The site on the transcobalamin-like C-terminal domain-containing protein posed a problem of mixed chemistry: aromatic and aliphatic side chains lay beside acidic residues and exposed loop backbone. Covering such a surface displaces water from polar and nonpolar groups alike. All structures were computed, and every verdict on binding came from a prediction about the interface, not a measurement.

Target sequence: MFSKKRTTLTITILILTASALSGCTSDTEPLAEDEIGDLSVVVTLDFVDQGNQTANLADRLNDGSITFDPVHVAPNVTAYRVMEALQLRENFTIDVTYYVGMGAFVHTIDGVSGADDWSTYWGFYHEGEMADVGASSFEITSDTNLSWIITPA

Starting minibinder: SLAARLRAIEWPAAFKGGNRPRLRELIREYGEELRELEKEGKDESDPQYAMVLALKENAEEALEEAEERAAEEEEQQ

Structure prediction before any mutation:
């Protein structure tokens, strides 16, 4: 009688154990092959006067801000997916809360959050103007400049 | 209020399309989430509660606008 079931259970346990050891606050994956494309997305982060509170980016900021090299995406990749790809490539974290209808609301970037009383928050900007949809709903359809800026409410 | 300040932030795409059935569904779901938070002892001073309340109020405004638009279209017929 073969112990095939025991071998399957052992592999399953090792996979679950490895996942638990690699667990972080975000389940972030690299861009899939079908998410990569020719559209250039340039993202700027502006910590305003909170740059000295950043966990990993402090030495790279210029006057509280950083503009990353482009992310190249296929059409209809979301601005939120672009941020997930950047956090892997550029070694910073994003922390989000999910809301029905909105998807991910980005509240913390590289350990810097909006004020506890909501007097400031991470504003999402498209071509220098505040976006009127959340990053999870913002689909990339052309070469695009995006910004995340600590913003008064 | 905190909810009023949060209205200036990002909106779900569903609020732009005037999709009345979807907006009614979202309003119901936000109301259910608010009731669950209230069972945990939370109110408008809690950031999660304030955000869900802001989403619900914004969805209600979007629904009202969509209903006004639909009524105007019926009058033109």
């Amino acid at each position: 009688m073969f112990s095939k079931k025991r071998t399957t259970l052992t592999i399953t346990i090792l996979i679950l154990t490895a996942s638990a050891l690699s667990g972080c606050t975000s389940d972030t994956e690299p861009l899939a092959e079908d998410e990569i494309g020719d559209l250039s997305v340039v993202v700027t982060l502006d910590f305003v006067d909170q740059g000295n509170q950043t966990a990993n980016l402090a030495d790279r900021l210029n006057d509280g801000s950083i503009t990353f090299d482009p992310v190249h995406v296929a059409p209809n990749v979301t601005a939120y997916r672009v941020m997930e790809a950047l956090q892997l490539r550029e070694n910073f974290t994003i922390d989000v809360t999910y809301y029905v209808g909105m998807g991910a609301f980005v509240h913390t970037i590289d350990g810097v959050s909006g004020a506890d009383d909501w007097s400031t928050y991470w504003g999402f900007y498209h071509e220098g103007e505040m976006a009127d949809v959340g990053a999870s709903s913002f689909e990339i359809t052309s070469d695009t400049n995006l910004s995340w800026i600590i913003t008064p409410a | 209020s905190l909810a009023a300040r949060l209205r200036a932030i990002e909106w779900p795409a569903a609020f732009k399309g005037g999709n009345r059935p979807r907006l009614r569904e979202l309003i119901r779901e936000y109301g259910e989430e608010l009731r669950e938070l209230e069972k945990e002892g939370k109110d408008e001073s809690d950031p999660q509660y304030a955000m869900v309340l802001a989403l619900k109020e914004n969805a209600e405004e979007a629904l009202e606008e969509a209903e006004e638009r639909a009524a105007e279209e019926e009058e033109q017929q």

The helical binder had 77 residues, so all higher residue numbers below belong to the target. Each mutant was compared with the baseline, the best design up to that point.

In L6Q+A13L+E29S+E33R, the binder residues replaced were Leu6, which lay against target Trp118, Glu29, which met Val100, and Ala13 and Glu33, which only grazed the target. The mutant ranked far lower. It had no reliable pose; a polar amide beside the indole may have contributed, but no substitution was isolated.

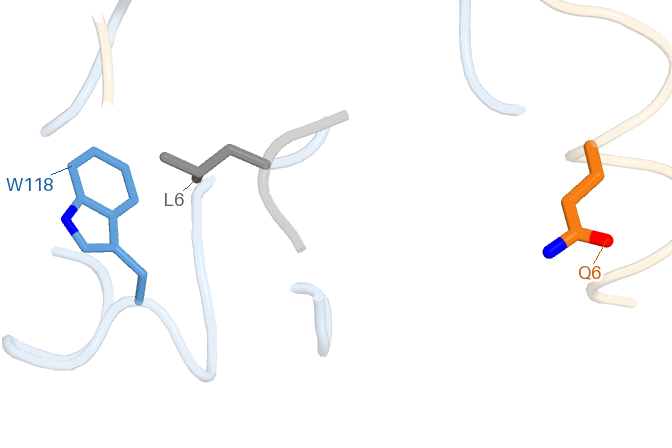
L6Q near target Trp118, overlaid on the earlier pose, with the old side chain gray, the new one orange and the target's residues blue. Only one of the repeated predictions is pictured each time, with dashes for its possible hydrogen bonds; the text goes by what most predictions agree on, which may be fewer bonds.

L6Q+Y30E paired the same helix 1 substitution with replacement of Tyr30, which covered target Val100 and hydrogen-bonded to its backbone. The pair was expected to hurt binding severely. No dependable complex emerged, plausibly because nonpolar contacts on two helices were removed together.

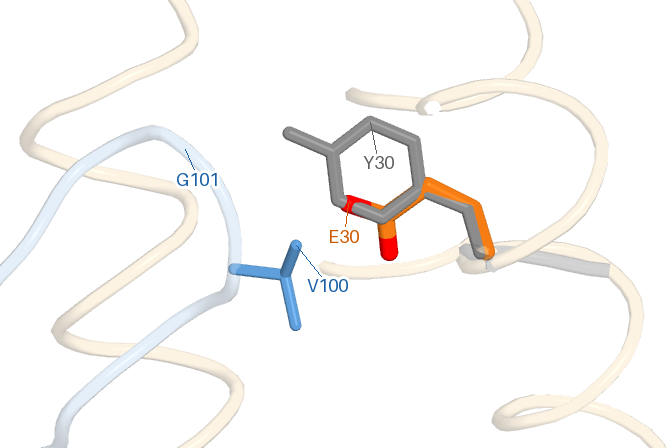
Y30E beside target Val100 and Gly101, overlaid on the earlier pose.

L2R+R5N altered the start of helix 1, where Leu2 touched target Trp118 and Arg5 hydrogen-bonded to the Asp117 backbone. This mutant also ranked far lower. It could not be placed with confidence; asparagine may have been too short to stand in for arginine, although L2R could also have been responsible.

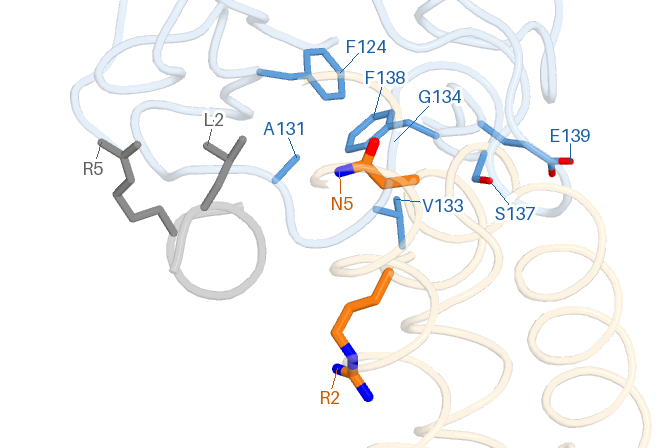
L2R+R5N overlaid on the earlier pose, with target residues including Phe124, Val133 and Phe138.

R35E+K39A removed two positive charges from helix 2, neither in stable contact with the target. The ranking was essentially unchanged, and the baseline was kept. The new residues also stayed clear of the interface. Binder Glu10 and Lys16 lost their target contacts, which suggested that these contributed little.

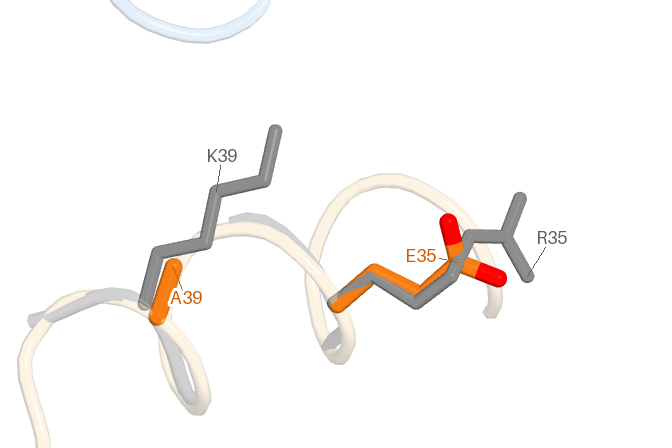
R35E+K39A, with the old binder overlaid on the new pose and no target residue near enough to draw.

A13Q+K16Y+E29N+M51K replaced the marginal Ala13, Lys16 at target Asp132, Glu29 at Val100, and Met51, which sat among Tyr99, Phe105 and Trp118. It ranked far below the baseline. No trustworthy pose was obtained, and the cost of burying a lysine charge among aromatic rings was one likely cause.

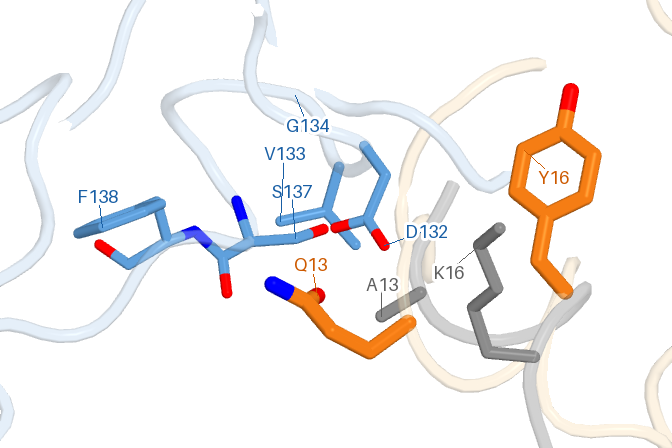
A13Q+K16Y overlaid on the earlier pose, with target Asp132, Val133, Gly134, Ser137 and Phe138.

E10I+L26W+P47R changed Glu10, a loop residue against target Phe124 and Gly134, Leu26 against Val100, and Pro47 against Trp118. The mutant ranked higher and became the baseline. Arg47 hydrogen-bonded to the backbone of Ala115 and Asp116 while staying against Trp118, and Trp26 covered both Val100 and Gly101. Ile10 merely brushed Met102, and binder Trp11 lost its backbone hydrogen bond to Gly134. The new bonds or the broader ring may have outweighed the losses.

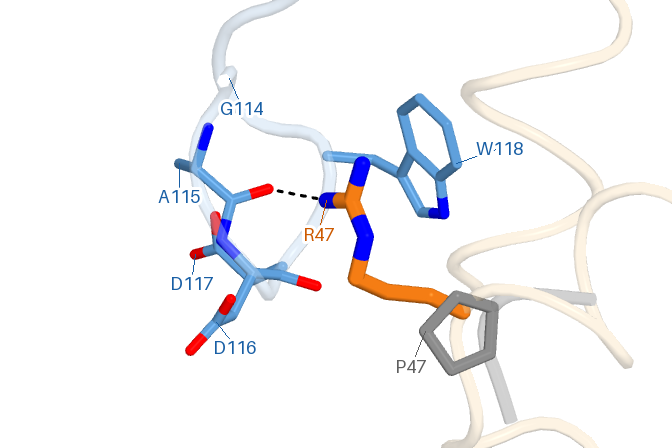
P47R beside the target segment from Gly114 to Trp118.

F15L+R47K exchanged that arginine along with Phe15, which now rested on target Gly101. Predicted binding hardly moved, and neither substitution was kept. Leu15 made no lasting contact, while Lys47 retained the bond to Ala115 and formed a salt bridge with Asp116. Either long cation seemed to suit this acidic loop.

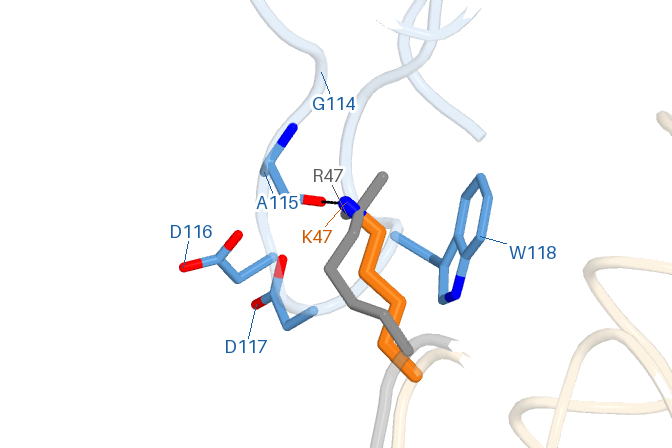
R47K with target residues Gly114 to Trp118.

In A13Q+F15Y+L55F, the outgoing Ala13 touched target Val133, Phe15 touched Gly101, and Leu55 lay on Tyr99 and Met102. The combination was expected to hurt. Gln13 only skimmed Asp132, Tyr15 met Met102, and Phe55 kept the leucine's partners. The larger side chains may have fitted less well, but the contacts gave no clear explanation.

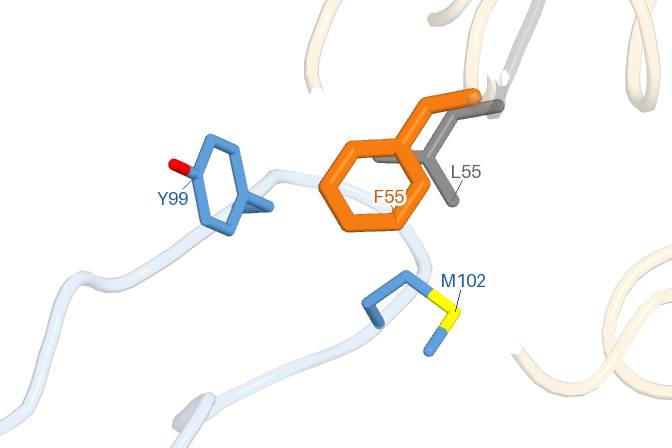
L55F with target Tyr99 and Met102.

I9K+W26F+M51L+V52L involved Ile9 at target Tyr121 and Ala153, Trp26 at Val100 and Gly101, Met51 in the aromatic cluster, and Val52 at Tyr99. It ranked about level with the baseline and was not carried forward. Each new residue kept the same partners, although binder Leu2 lost its contact with Asp117 and Arg5 its hydrogen bond there. Leucine apparently supplied the nonpolar surface that methionine had provided.

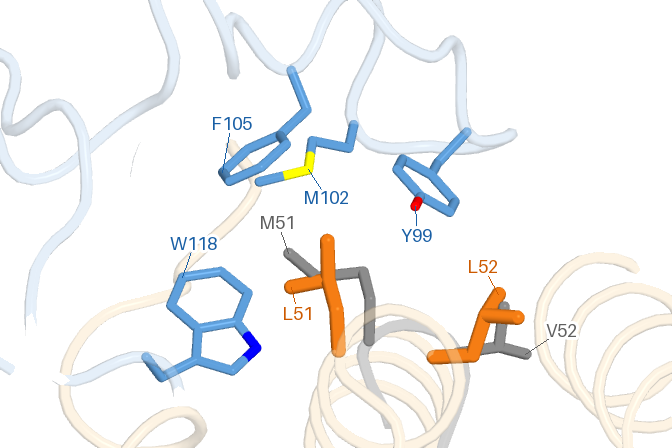
M51L+V52L with target Tyr99, Met102, Phe105 and Trp118.

E29M+M51R revisited Glu29, next to target Val100, and Met51, among the aromatic rings. The ranking fell sharply. As with the mutant carrying M51K, no convincing pose was found. Together with the tolerated leucine, this suggested that position 51 needed a nonpolar side chain, though it was never varied alone.

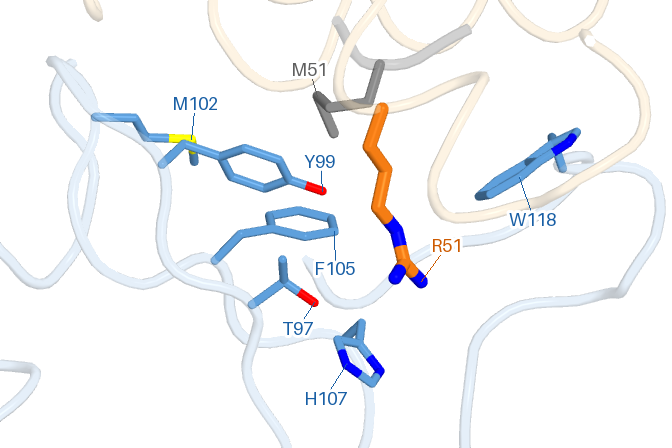
M51R with target residues including Tyr99, Phe105, His107 and Trp118.

L2K+L6I+Q48N+V52N replaced Leu2, against target Asp117 and Trp118, Leu6 on Trp118, Gln48 at the fringe of Tyr99, and Val52 on Tyr99. These substitutions were expected to help greatly, and all entered the baseline. Lys2 and Ile6 still met Trp118, Asn48 hydrogen-bonded to Tyr99, and Asn52 scarcely reached that ring. Binder Arg5 gained a salt bridge to Asp117, and Ile9 reached Trp118. Better seating of helix 1 and the added hydrogen bond were plausible reasons, but their shares could not be separated.

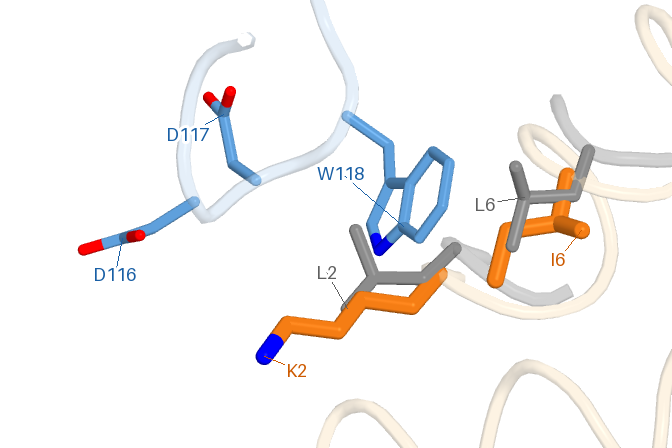
L2K+L6I with target Asp116, Asp117 and Trp118.

R5Y+A13E+E29L removed Arg5, which bonded to target Asp117 and lay along Trp118 and Ser119, as well as the peripheral Ala13 and Glu29 at Val100. The mutant ranked lower. Tyr5 touched only Ala153, whereas Glu13 remained peripheral and Leu29 stayed on Val100, making the lost arginine interactions the likeliest cause.

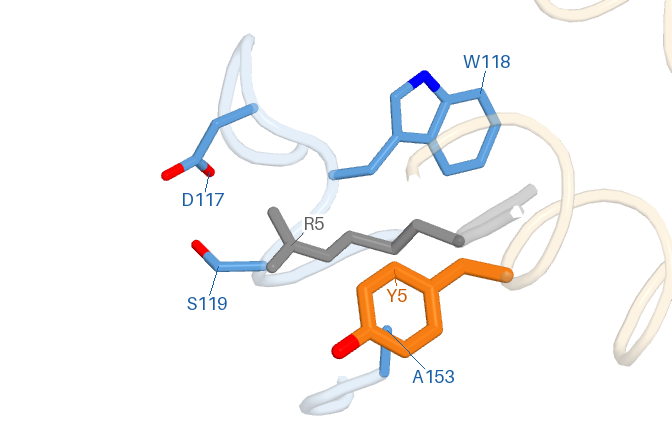
R5Y with target Asp117, Trp118, Ser119 and Ala153.

I9F+P12S+A13H+L55W enlarged Ile9, which contacted target Trp118, Tyr121 and Ala153, and Leu55, which contacted Tyr99; Pro12 and Ala13 had little or no contact. It was expected to hurt considerably. The binder had no well-defined position, perhaps because the rings crowded the interface or the loop loosened without proline.

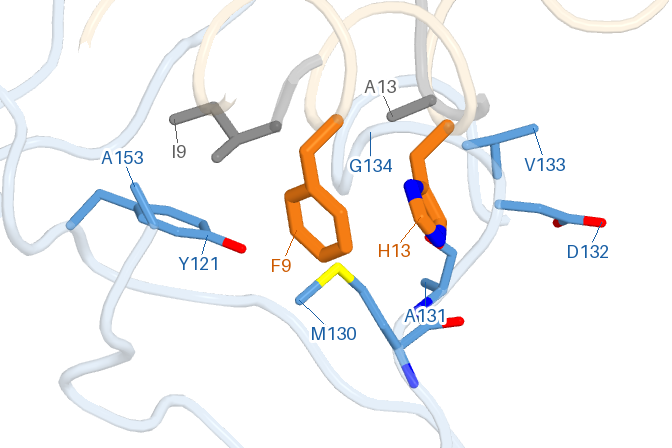
I9F+A13H overlaid on the earlier pose, with target residues including Tyr121, Asp132, Val133 and Ala153.

E29S+Y30F shortened Glu29 and removed the hydroxyl of Tyr30; both residues lay on target Val100, with the tyrosine bonded to its backbone. This mutant ranked far lower. Phe30 still touched Val100 but made no hydrogen bond, Ser29 lost contact, and the salt bridge from binder Arg5 to Asp117 disappeared. The hydroxyl may have held the binder in register, although E29S could have shared the blame.

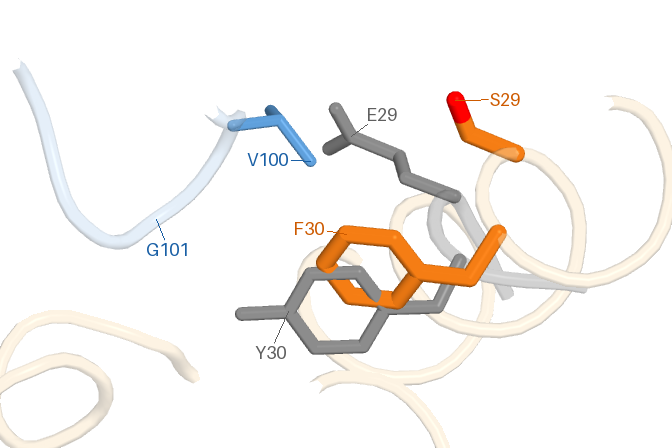
E29S+Y30F with target Val100 and Gly101.

K2V+R5Y+E29V+L55A affected Lys2 at target Trp118, Arg5 at Asp117, Glu29 at Val100 and Leu55 at Tyr99. A large drop in rank followed. The pose moved, leaving Val2 without a stable partner, Tyr5 on Ala153 and Ala55 on Met102, while Val29 remained at Val100. Removing two cations near the acidic loop probably contributed, as may the smaller side chain at position 55.

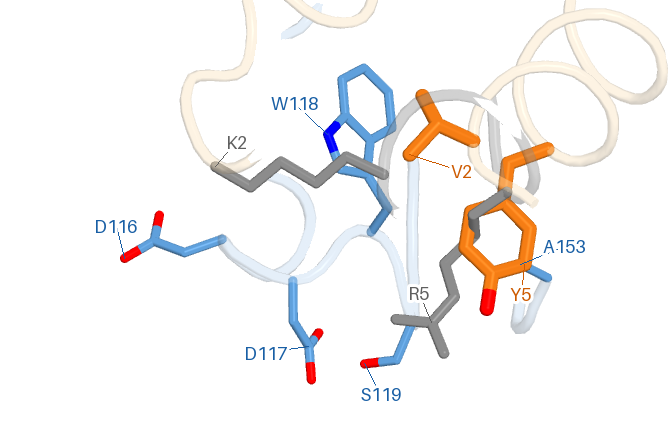
K2V+R5Y with target Asp116 to Ser119 and Ala153.

I6R+A13H+L55N replaced Ile6 on target Trp118, the lightly engaged Ala13, and Leu55 on Tyr99. The set was expected to hurt badly. No reliable complex was predicted, consistent with a penalty for putting charged or polar groups where aliphatic side chains had covered aromatic rings.

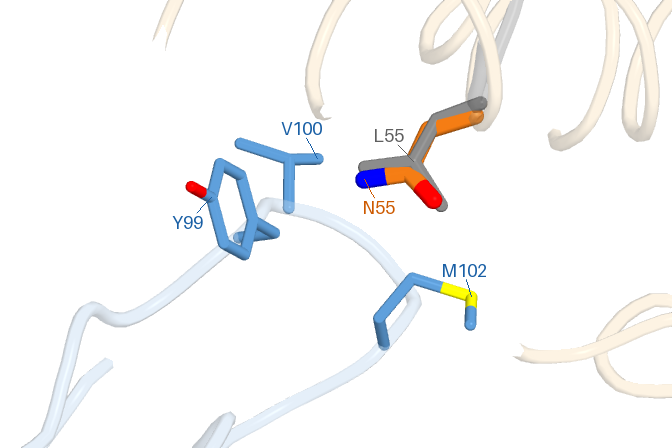
L55N with target Tyr99, Val100 and Met102.

R20I+R35E replaced two helix 2 arginines that had no persistent contact with the target. The mutant ranked higher and was adopted. Neither new residue engaged the target, so direct contacts did not explain the gain. R35E had earlier been neutral alongside K39A, which hinted at a role for R20I, but that was on a different baseline.

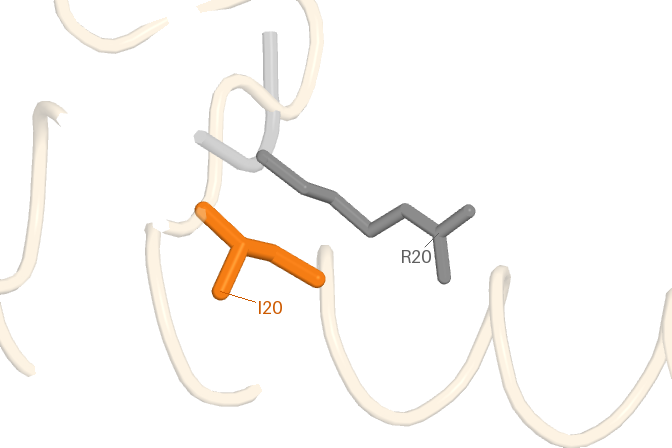
R20I, with no target residue near enough to draw.

The best design thus carried L2K+L6I+E10I+R20I+L26W+R35E+P47R+Q48N+V52N. It ranked far higher than the starting design and had a confidently predicted interface.

Final sequence: SKAARIRAIIWPAAFKGGNIPRLREWIREYGEELEELEKEGKDESDRNYAMNLALKENAEEALEEAEERAAEEEEQQ

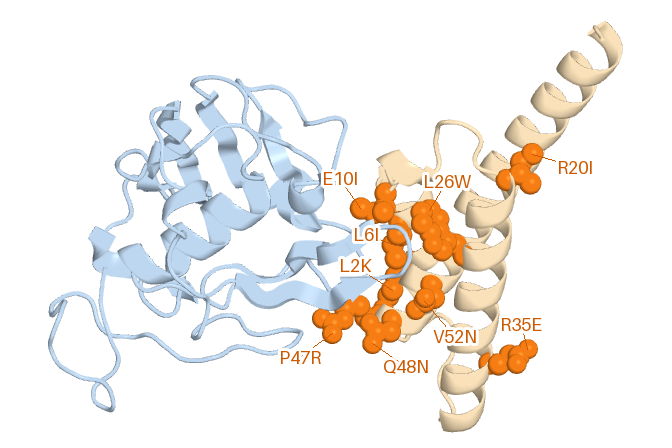
The whole final complex, with the target pale blue, the binder pale orange and side chains that differ from the start as orange spheres.

Overall, the predictions favored moderately sized nonpolar side chains over the target's aromatic rings: binder Ile6, Ile9 and Ile10 around Trp118, methionine or leucine at position 51 among Tyr99, Phe105 and Trp118, and Leu55 on Tyr99. Around this core, they favored binder Lys2 and Arg5 paired with target Asp116 and Asp117, Asn48 hydrogen-bonded to Tyr99, and Tyr30 bonded to the Val100 backbone, flanked by Trp26 and Glu29. Arg47 was retained but was no longer among the final contacts.

The predictions disfavored mutants with charge at binder position 51, polar residues at position 6, rings or smaller side chains at position 55, or loss of Arg5 or Tyr30. Every mutant that altered Glu29 also ranked lower. Because the substitutions always came in groups, each of these positional preferences remained an inference.